# Designing a minibinder for a DUF982 domain-containing protein from Rhizobium calliandrae

Target sequence: MGQQWWDHSVTIQSAKPARLVTITSTERAAEFMLFEWSGKRGGKAFKAAKQSLIDARDGKASIDAARTAFLAAAEEAGIFFRH

Starting binder: VERRTPRTVARRLIRSFFRSLLRRLFRLLRRTLTTTHTTETIATTVRRFLKEAHRLYREVYENGEEEREEFIEEIEELIELFELLLRLRLRRRA

This is the structural model for those sequences.
């Protein structure tokens, strides 16, 4: 199916709503980065995560690589997460 | 000490930038709405994106011109994430 499900979810602090949410797919990660991000969107790790999600959708990178890049972006932004 | 762009010129540049954004968005929507994806999901995604872009525009307008380059970069990142999200929610048609 089209959502690219993650084998290991990430629980992360959303800015809107202000609570913990669970990320289970590349689609949800993209939505979170676009709408629910509480930090800056211009950092190196943020840009790398965006590109890694695009590459995962296009079959040019693994879903695990995209998940790893997403977590690095959250760490760069100082956003709390568990995985 | 460098002279700042007059407020009228700065407003024109920001307005022109958002016009380009809206034109690009309308092209994506027109292409998107000819597929078999749900229009309600797409409309919600578009509405949320426009709200976020407007919020960022307000921050630049209220915070002055020193952050204009970072604002432009941030908007470009949002556009790419928006296109990614649309592509993930839609089946691509050749």
């Amino acid at each position: 199916m089209g959502q690219q499900w993650w084998d290991h979810s990430v629980t992360i602090q959303s800015a809107k709503p202000a609570r913990l949410v669970t990320i289970t797919s590349t689609e949800r990660a993209a939505e979170f980065m676009l709408f629910e991000w509480s930090g800056k969107r211009g950092g190196k790790a943020f840009k790398a995560a965006k590109q890694s999600l695009i590459d995962a959708r296009d079959g040019k990178a693994s879903i695990d690589a995209a998940r790893t890049a997403f977590l690095a972006a959250a760490e760069e932004a100082g956003i709390f997460f568990r995985h | 000490v460098e002279r700042r762009t007059p407020r009228t010129v700065a407003r024109r540049l920001i307005r022109s930038f958002f016009r380009s954004l809206l034109r690009r968005l309308f092209r994506l929507l027109r292409r998107t709405l000819t597929t078999t994806h749900t229009t309600e999901t797409i409309a919600t995604t578009v509405r949320r994106f426009l709200k976020e872009a407007h919020r960022l525009y307000r921050e630049v307008y209220e915070n002055g011109e020193e952050e204009r380059e970072e604002f432009i970069e941030e908007i470009e990142e949002l556009i790419e994430l928006f296109e990614l999200l649309l592509r993930l929610r839609l089946r691509r048609r050749a």

Every structure here, and every gain, loss or tie in binding, is computed rather than measured.

## Step 1

How would you characterise the impact of E77N on the bound state?

Result: It is predicted to be stabilised. In binder helix 4, Glu77 lies against target Lys47 and Lys50, forming a salt bridge with the latter. Asn77 instead hydrogen-bonds to Lys50 and the Arg41 backbone and packs against Phe46. The shorter, neutral amide probably fits this site better. This design becomes the parent, the best so far, on which the next replacement is made.

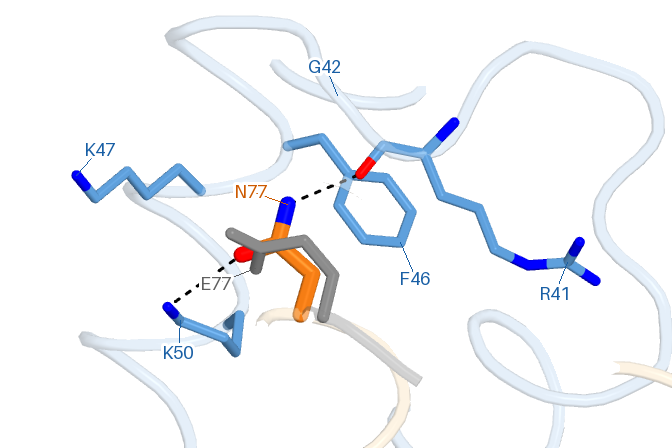
E77N, old side chain gray and new orange, with target Arg41, Phe46, Lys47 and Lys50 in blue. Dashes in these pictures mark polar contacts in a single prediction; only those that persist from model to model count as bonds in the text.

## Step 2

Following E73R/E74H, how does the binder compare with the parent?

Result: It is predicted to bind worse, so the parent stays. Binder Glu73 only grazes target Arg41, Gly42 and Lys47, and Arg73 makes no lasting contact. His74 keeps the contact with Arg41 and adds a hydrogen bond to the target's Gly42 backbone. Losing two acids beside this basic patch may hurt, but the replacements cannot be judged separately.

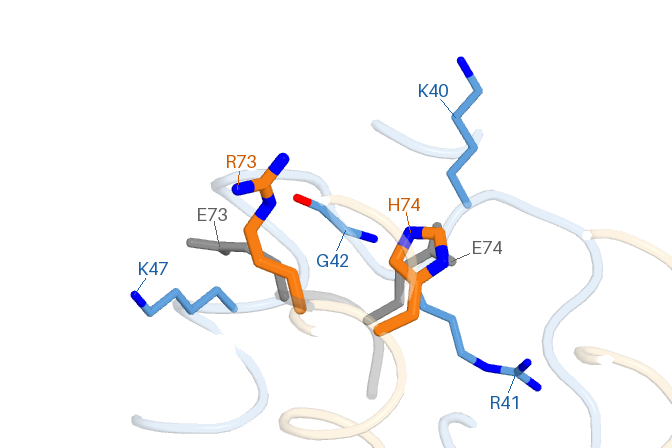
E73R/E74H with target Arg41, Gly42 and Lys47.

## Step 3

Does binding get worse or better with E80K?

Result: Far worse, the prediction says, and it is discarded. Binder Glu80 forms a salt bridge with target Lys50. With Lys80, the complex cannot be modelled reliably, plausibly because attraction turns into repulsion.

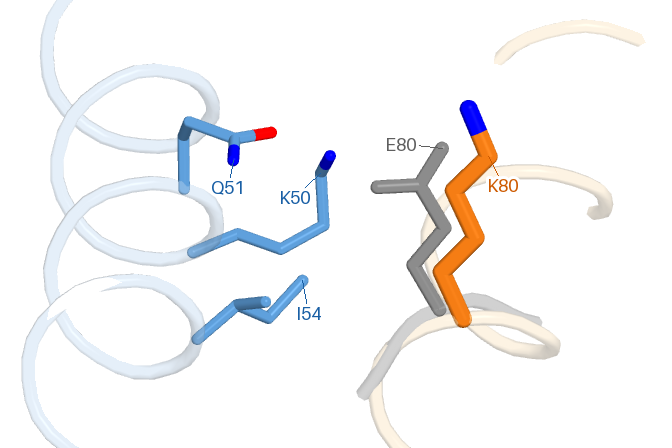
E80K with target Lys50, Gln51 and Ile54.

## Step 4

How is the thermodynamic favourability of binding affected by E52A?

Result: It is predicted to be about the same, and the parent stays. Glu52, in binder helix 2, touches target Phe35 and pairs with Arg41, while Ala52 does neither. Binder Arg55 also ceases to crowd Arg41 with positive charge, which may offset the loss.

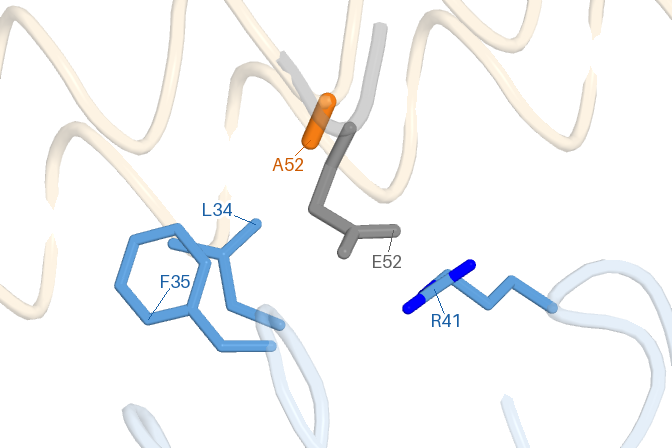
E52A with target Phe35 and Arg41.

## Step 5

What impact does F26I/E74Q have on the bound state?

Result: The model indicates stabilisation, and both replacements join the parent. In binder helix 1, Phe26 has no lasting target contact, whereas Ile26 packs against target Phe35 and Arg41. Gln74 still touches Arg41 and adds a hydrogen bond to its backbone.

Binder Arg30 and Leu33 now reach Phe35 too, while Arg48 and Phe49 in helix 2 give up contacts. Helix 1 may cover this greasy patch better, though neither replacement can be credited alone.

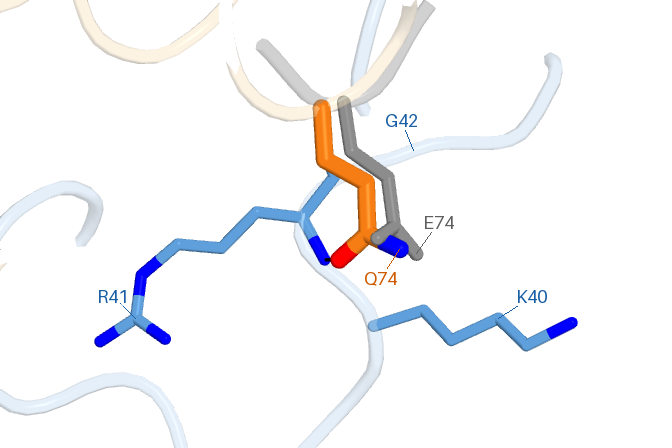
E74Q with target Lys40, Arg41 and Gly42.

## Step 6

After R89Q, how does the binder compare with the parent?

Result: It is expected to bind comparably, and is not adopted. Binder Arg89 forms salt bridges with target Glu27 and Glu31, whereas Gln89 hydrogen-bonds to Glu27. A neutral donor apparently suffices here.

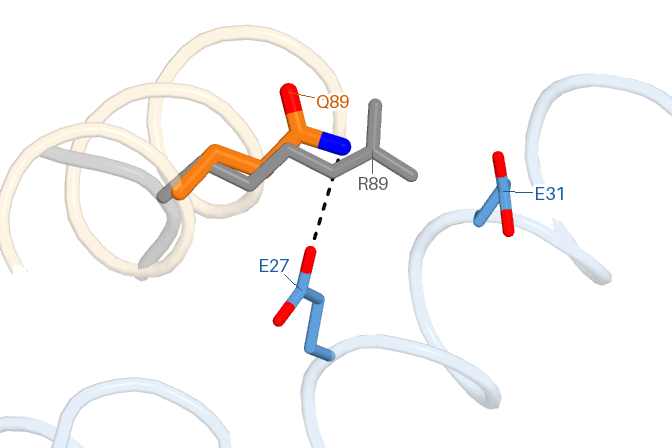
R89Q with target Glu27 and Glu31.

## Step 7

Is binding worse or better with L29T/R89Y?

Result: Worse, most likely, so the pair is dropped. Binder Leu29 brushes target Leu34 and Phe35, but Thr29 makes no lasting contact. Tyr89 trades both salt bridges for a hydrogen bond to target Glu31, while still touching Glu27.

Helix 1 also loosens: binder Ile26 leaves Arg41, and Arg30 and Leu33 leave Phe35, as helix 2 regains contacts. Either replacement could be responsible.

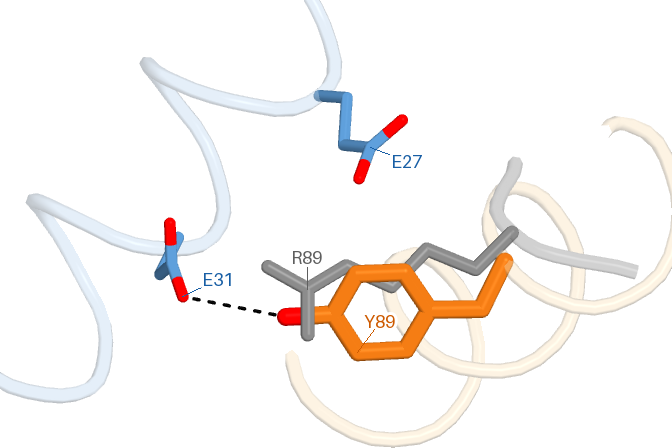
R89Y with target Glu27 and Glu31.

## Step 8

How does L78K affect the favourability of binding?

Result: The computed favourability falls sharply, and the parent stays. Binder Leu78 sits against target Leu34 and Arg41. Lys78 keeps touching Leu34 and hydrogen-bonds to its backbone, but loses Arg41, and helix 1 loosens as in step 7. A positive charge probably suits neither the greasy leucine nor the nearby arginine.

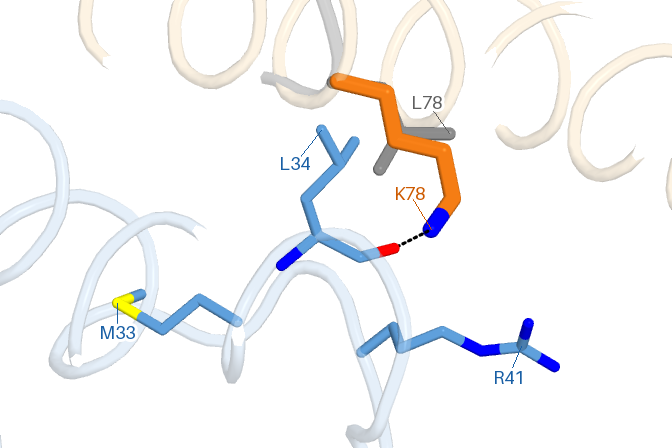
L78K with target Met33, Leu34 and Arg41.

## Step 9

How would you characterise the impact of R87D on the bound state?

Result: It is essentially unaltered in the prediction, and the parent stays. Binder Arg87 pairs with target Asp58 but lies against the like-charged Arg57. Asp87 pairs with Arg57 instead. The target offers both charges here, so one salt bridge seems to stand in for the other.

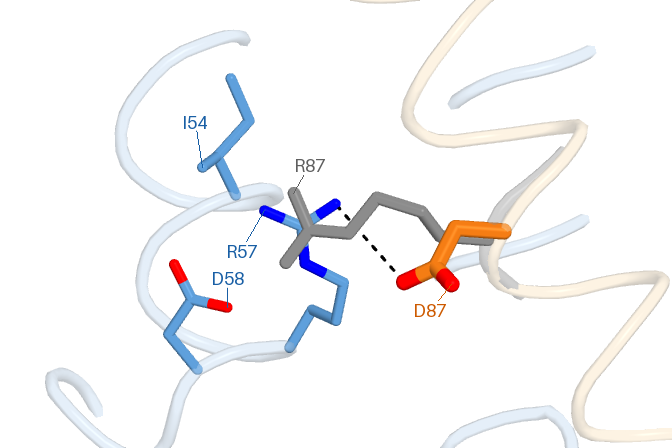
R87D with target Arg57 and Asp58.

## Step 10

Following R30M, how does the binder compare with the parent?

Result: It is predicted to bind worse and is set aside. Binder Arg30 rests on target Phe35, a contact Met30 does not maintain. Binder Ile26 and Leu33 also lose contacts as helix 2 re-engages. Arginine's long, positively charged side chain may suit the aromatic ring better than a purely greasy one.

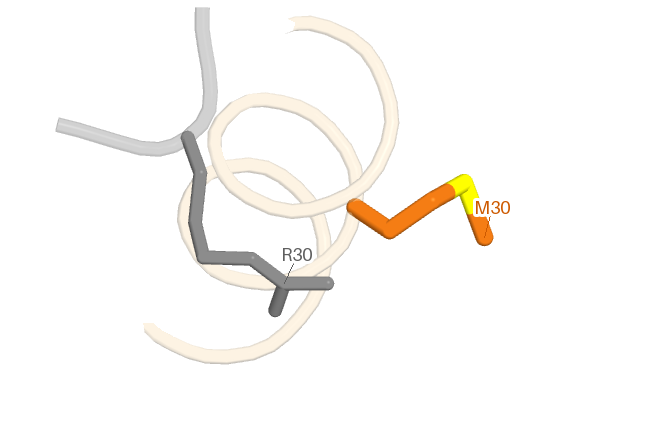
R30M, with the old binder overlaid on the new pose and no target residue near enough to draw.

## Step 11

Does binding get worse or better with R87W?

Result: Worse, according to the model, so binder Arg87 stays. Trp87 still lies against target Arg57 but forfeits the salt bridge with Asp58, and helix 1 loosens again. Unlike arginine or aspartate, tryptophan has no charge to pair, which may explain the difference.

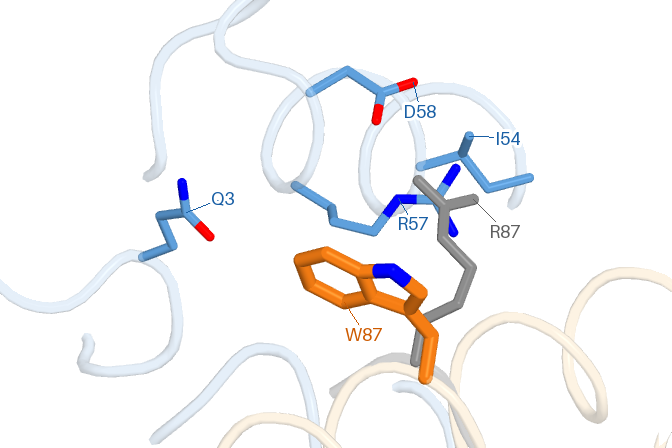
R87W with target Ile54, Arg57 and Asp58.

## Step 12

How is the favourability of binding affected by R30Y?

Result: It is predicted to go down, and the parent stays. Binder Tyr30 loses the hold that Arg30 has on target Phe35, with the same shift towards helix 2 seen for methionine. An aromatic ring appears no substitute for arginine either.

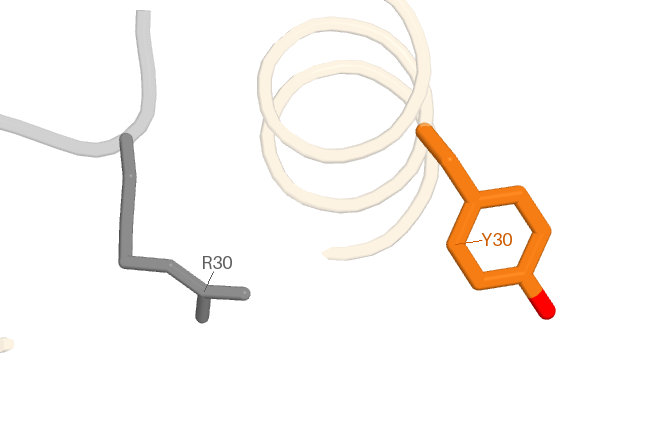
R30Y, with the old binder overlaid on the new pose and no target residue within drawing range.

## Step 13

What impact does L33V have on the bound state?

Result: It is destabilised in the model, so binder Leu33 stays. The leucine packs against target Phe35, which valine is probably too short to reach. Binder Ile26 and Arg30 lose contacts too, and new packing by binder Leu22 on target Leu34 and Phe35 apparently fails to compensate.

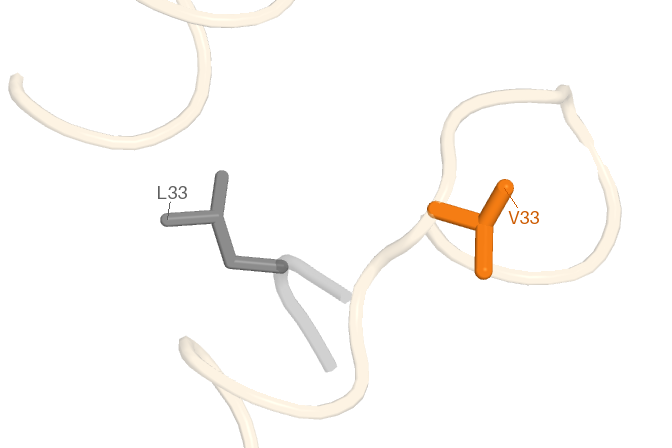
L33V, with the old binder overlaid on the new pose and no target residue close enough to show.

## Step 14

After L85V, how does the binder compare with the parent?

Result: Predicted binding is comparable, and the parent stays. Binder Leu85 touches target Glu27 and Glu31, while Val85 touches Ala30 and Glu31. Binder Glu73 also gains a salt bridge with target Lys47. A smaller hydrophobic side chain seems tolerable here.

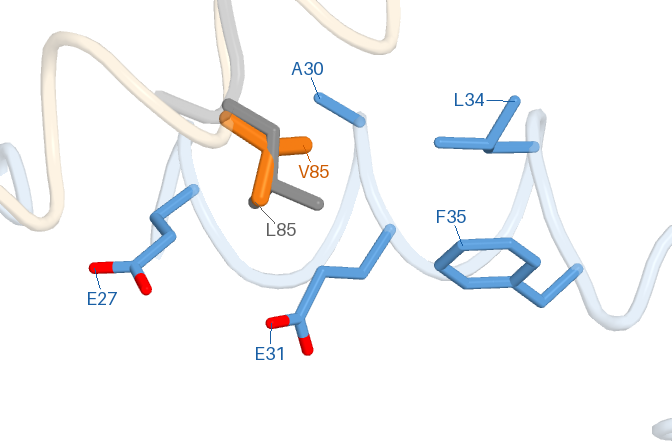
L85V with target Glu27, Ala30 and Glu31.

## Step 15

Is binding worse or better with A53T?

Result: Better, most likely, and Thr53 joins the parent. Neither alanine nor threonine at this position in binder helix 2 keeps any contact with the target, so the contacts do not explain the predicted gain.

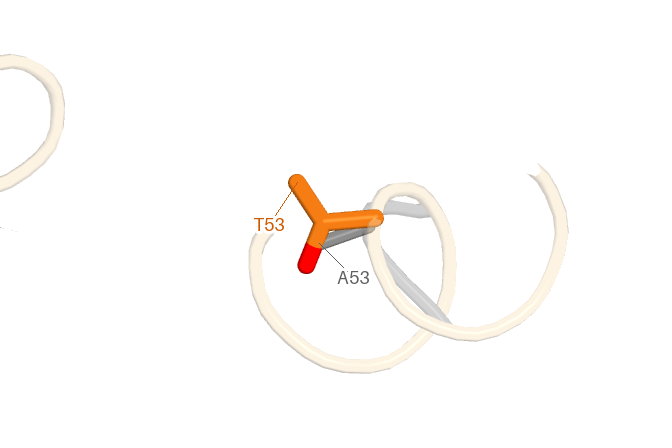
A53T, with no target residue near enough to draw.

## Step 16

How does R91D affect the favourability of binding?

Result: The computed favourability hardly moves, and the parent stays. Arg91, in the binder's terminal loop, sits near the like-charged target Arg57. Asp91 forms a salt bridge with it and touches target Gly2. Solvent exposure may make this charge pair worth little.

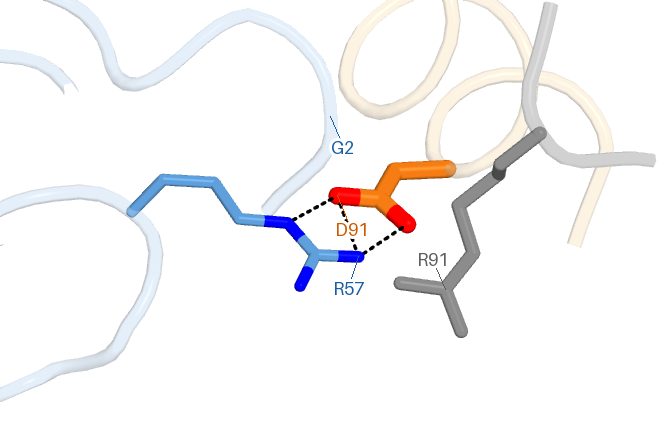
R91D with target Gly2 and Arg57, the old binder overlaid on the new pose.

## The best design

The best design carries F26I/A53T/E74Q/E77N. It is predicted to bind far better than the starting binder, through a confidently modelled interface.

Final binder: VERRTPRTVARRLIRSFFRSLLRRLIRLLRRTLTTTHTTETIATTVRRFLKETHRLYREVYENGEEEREEFIEQIENLIELFELLLRLRLRRRA

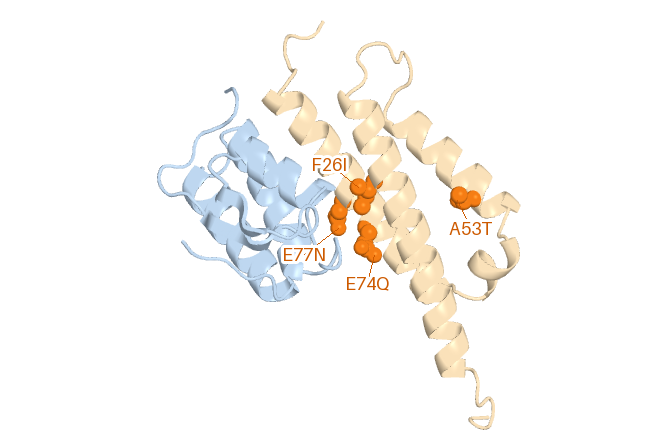
The final complex, target pale blue and binder pale orange, with side chains that differ from the start as orange spheres.

## What this target wants

The predictions favour a hydrophobic face on binder helix 4. Leu78, Leu81, Phe82, Leu84, Leu85 and Leu88 cover the target surface around Ala30, Met33, Leu34, Phe46 and Ile54, though of these only positions 78 and 85 are tested.

Beside that face, they favour binder Glu80 opposite target Lys50, and Asn77 bonding to Lys50 and the Arg41 backbone. Binder Gln74 reaches the same backbone, but its benefit is seen only together with Ile26. In helix 1, Ile26, Arg30 and Leu33 gather around target Phe35. Thr53 is favoured without touching the target.

Binder position 87 accepts either charge, and positions 52, 85, 89 and 91 tolerate some change, so a salt bridge alone is no promise of a gain. The predictions argue most strongly against lysine at binder position 78 or 80, and also against tryptophan at 87 and replacements that loosen helix 1 from target Phe35.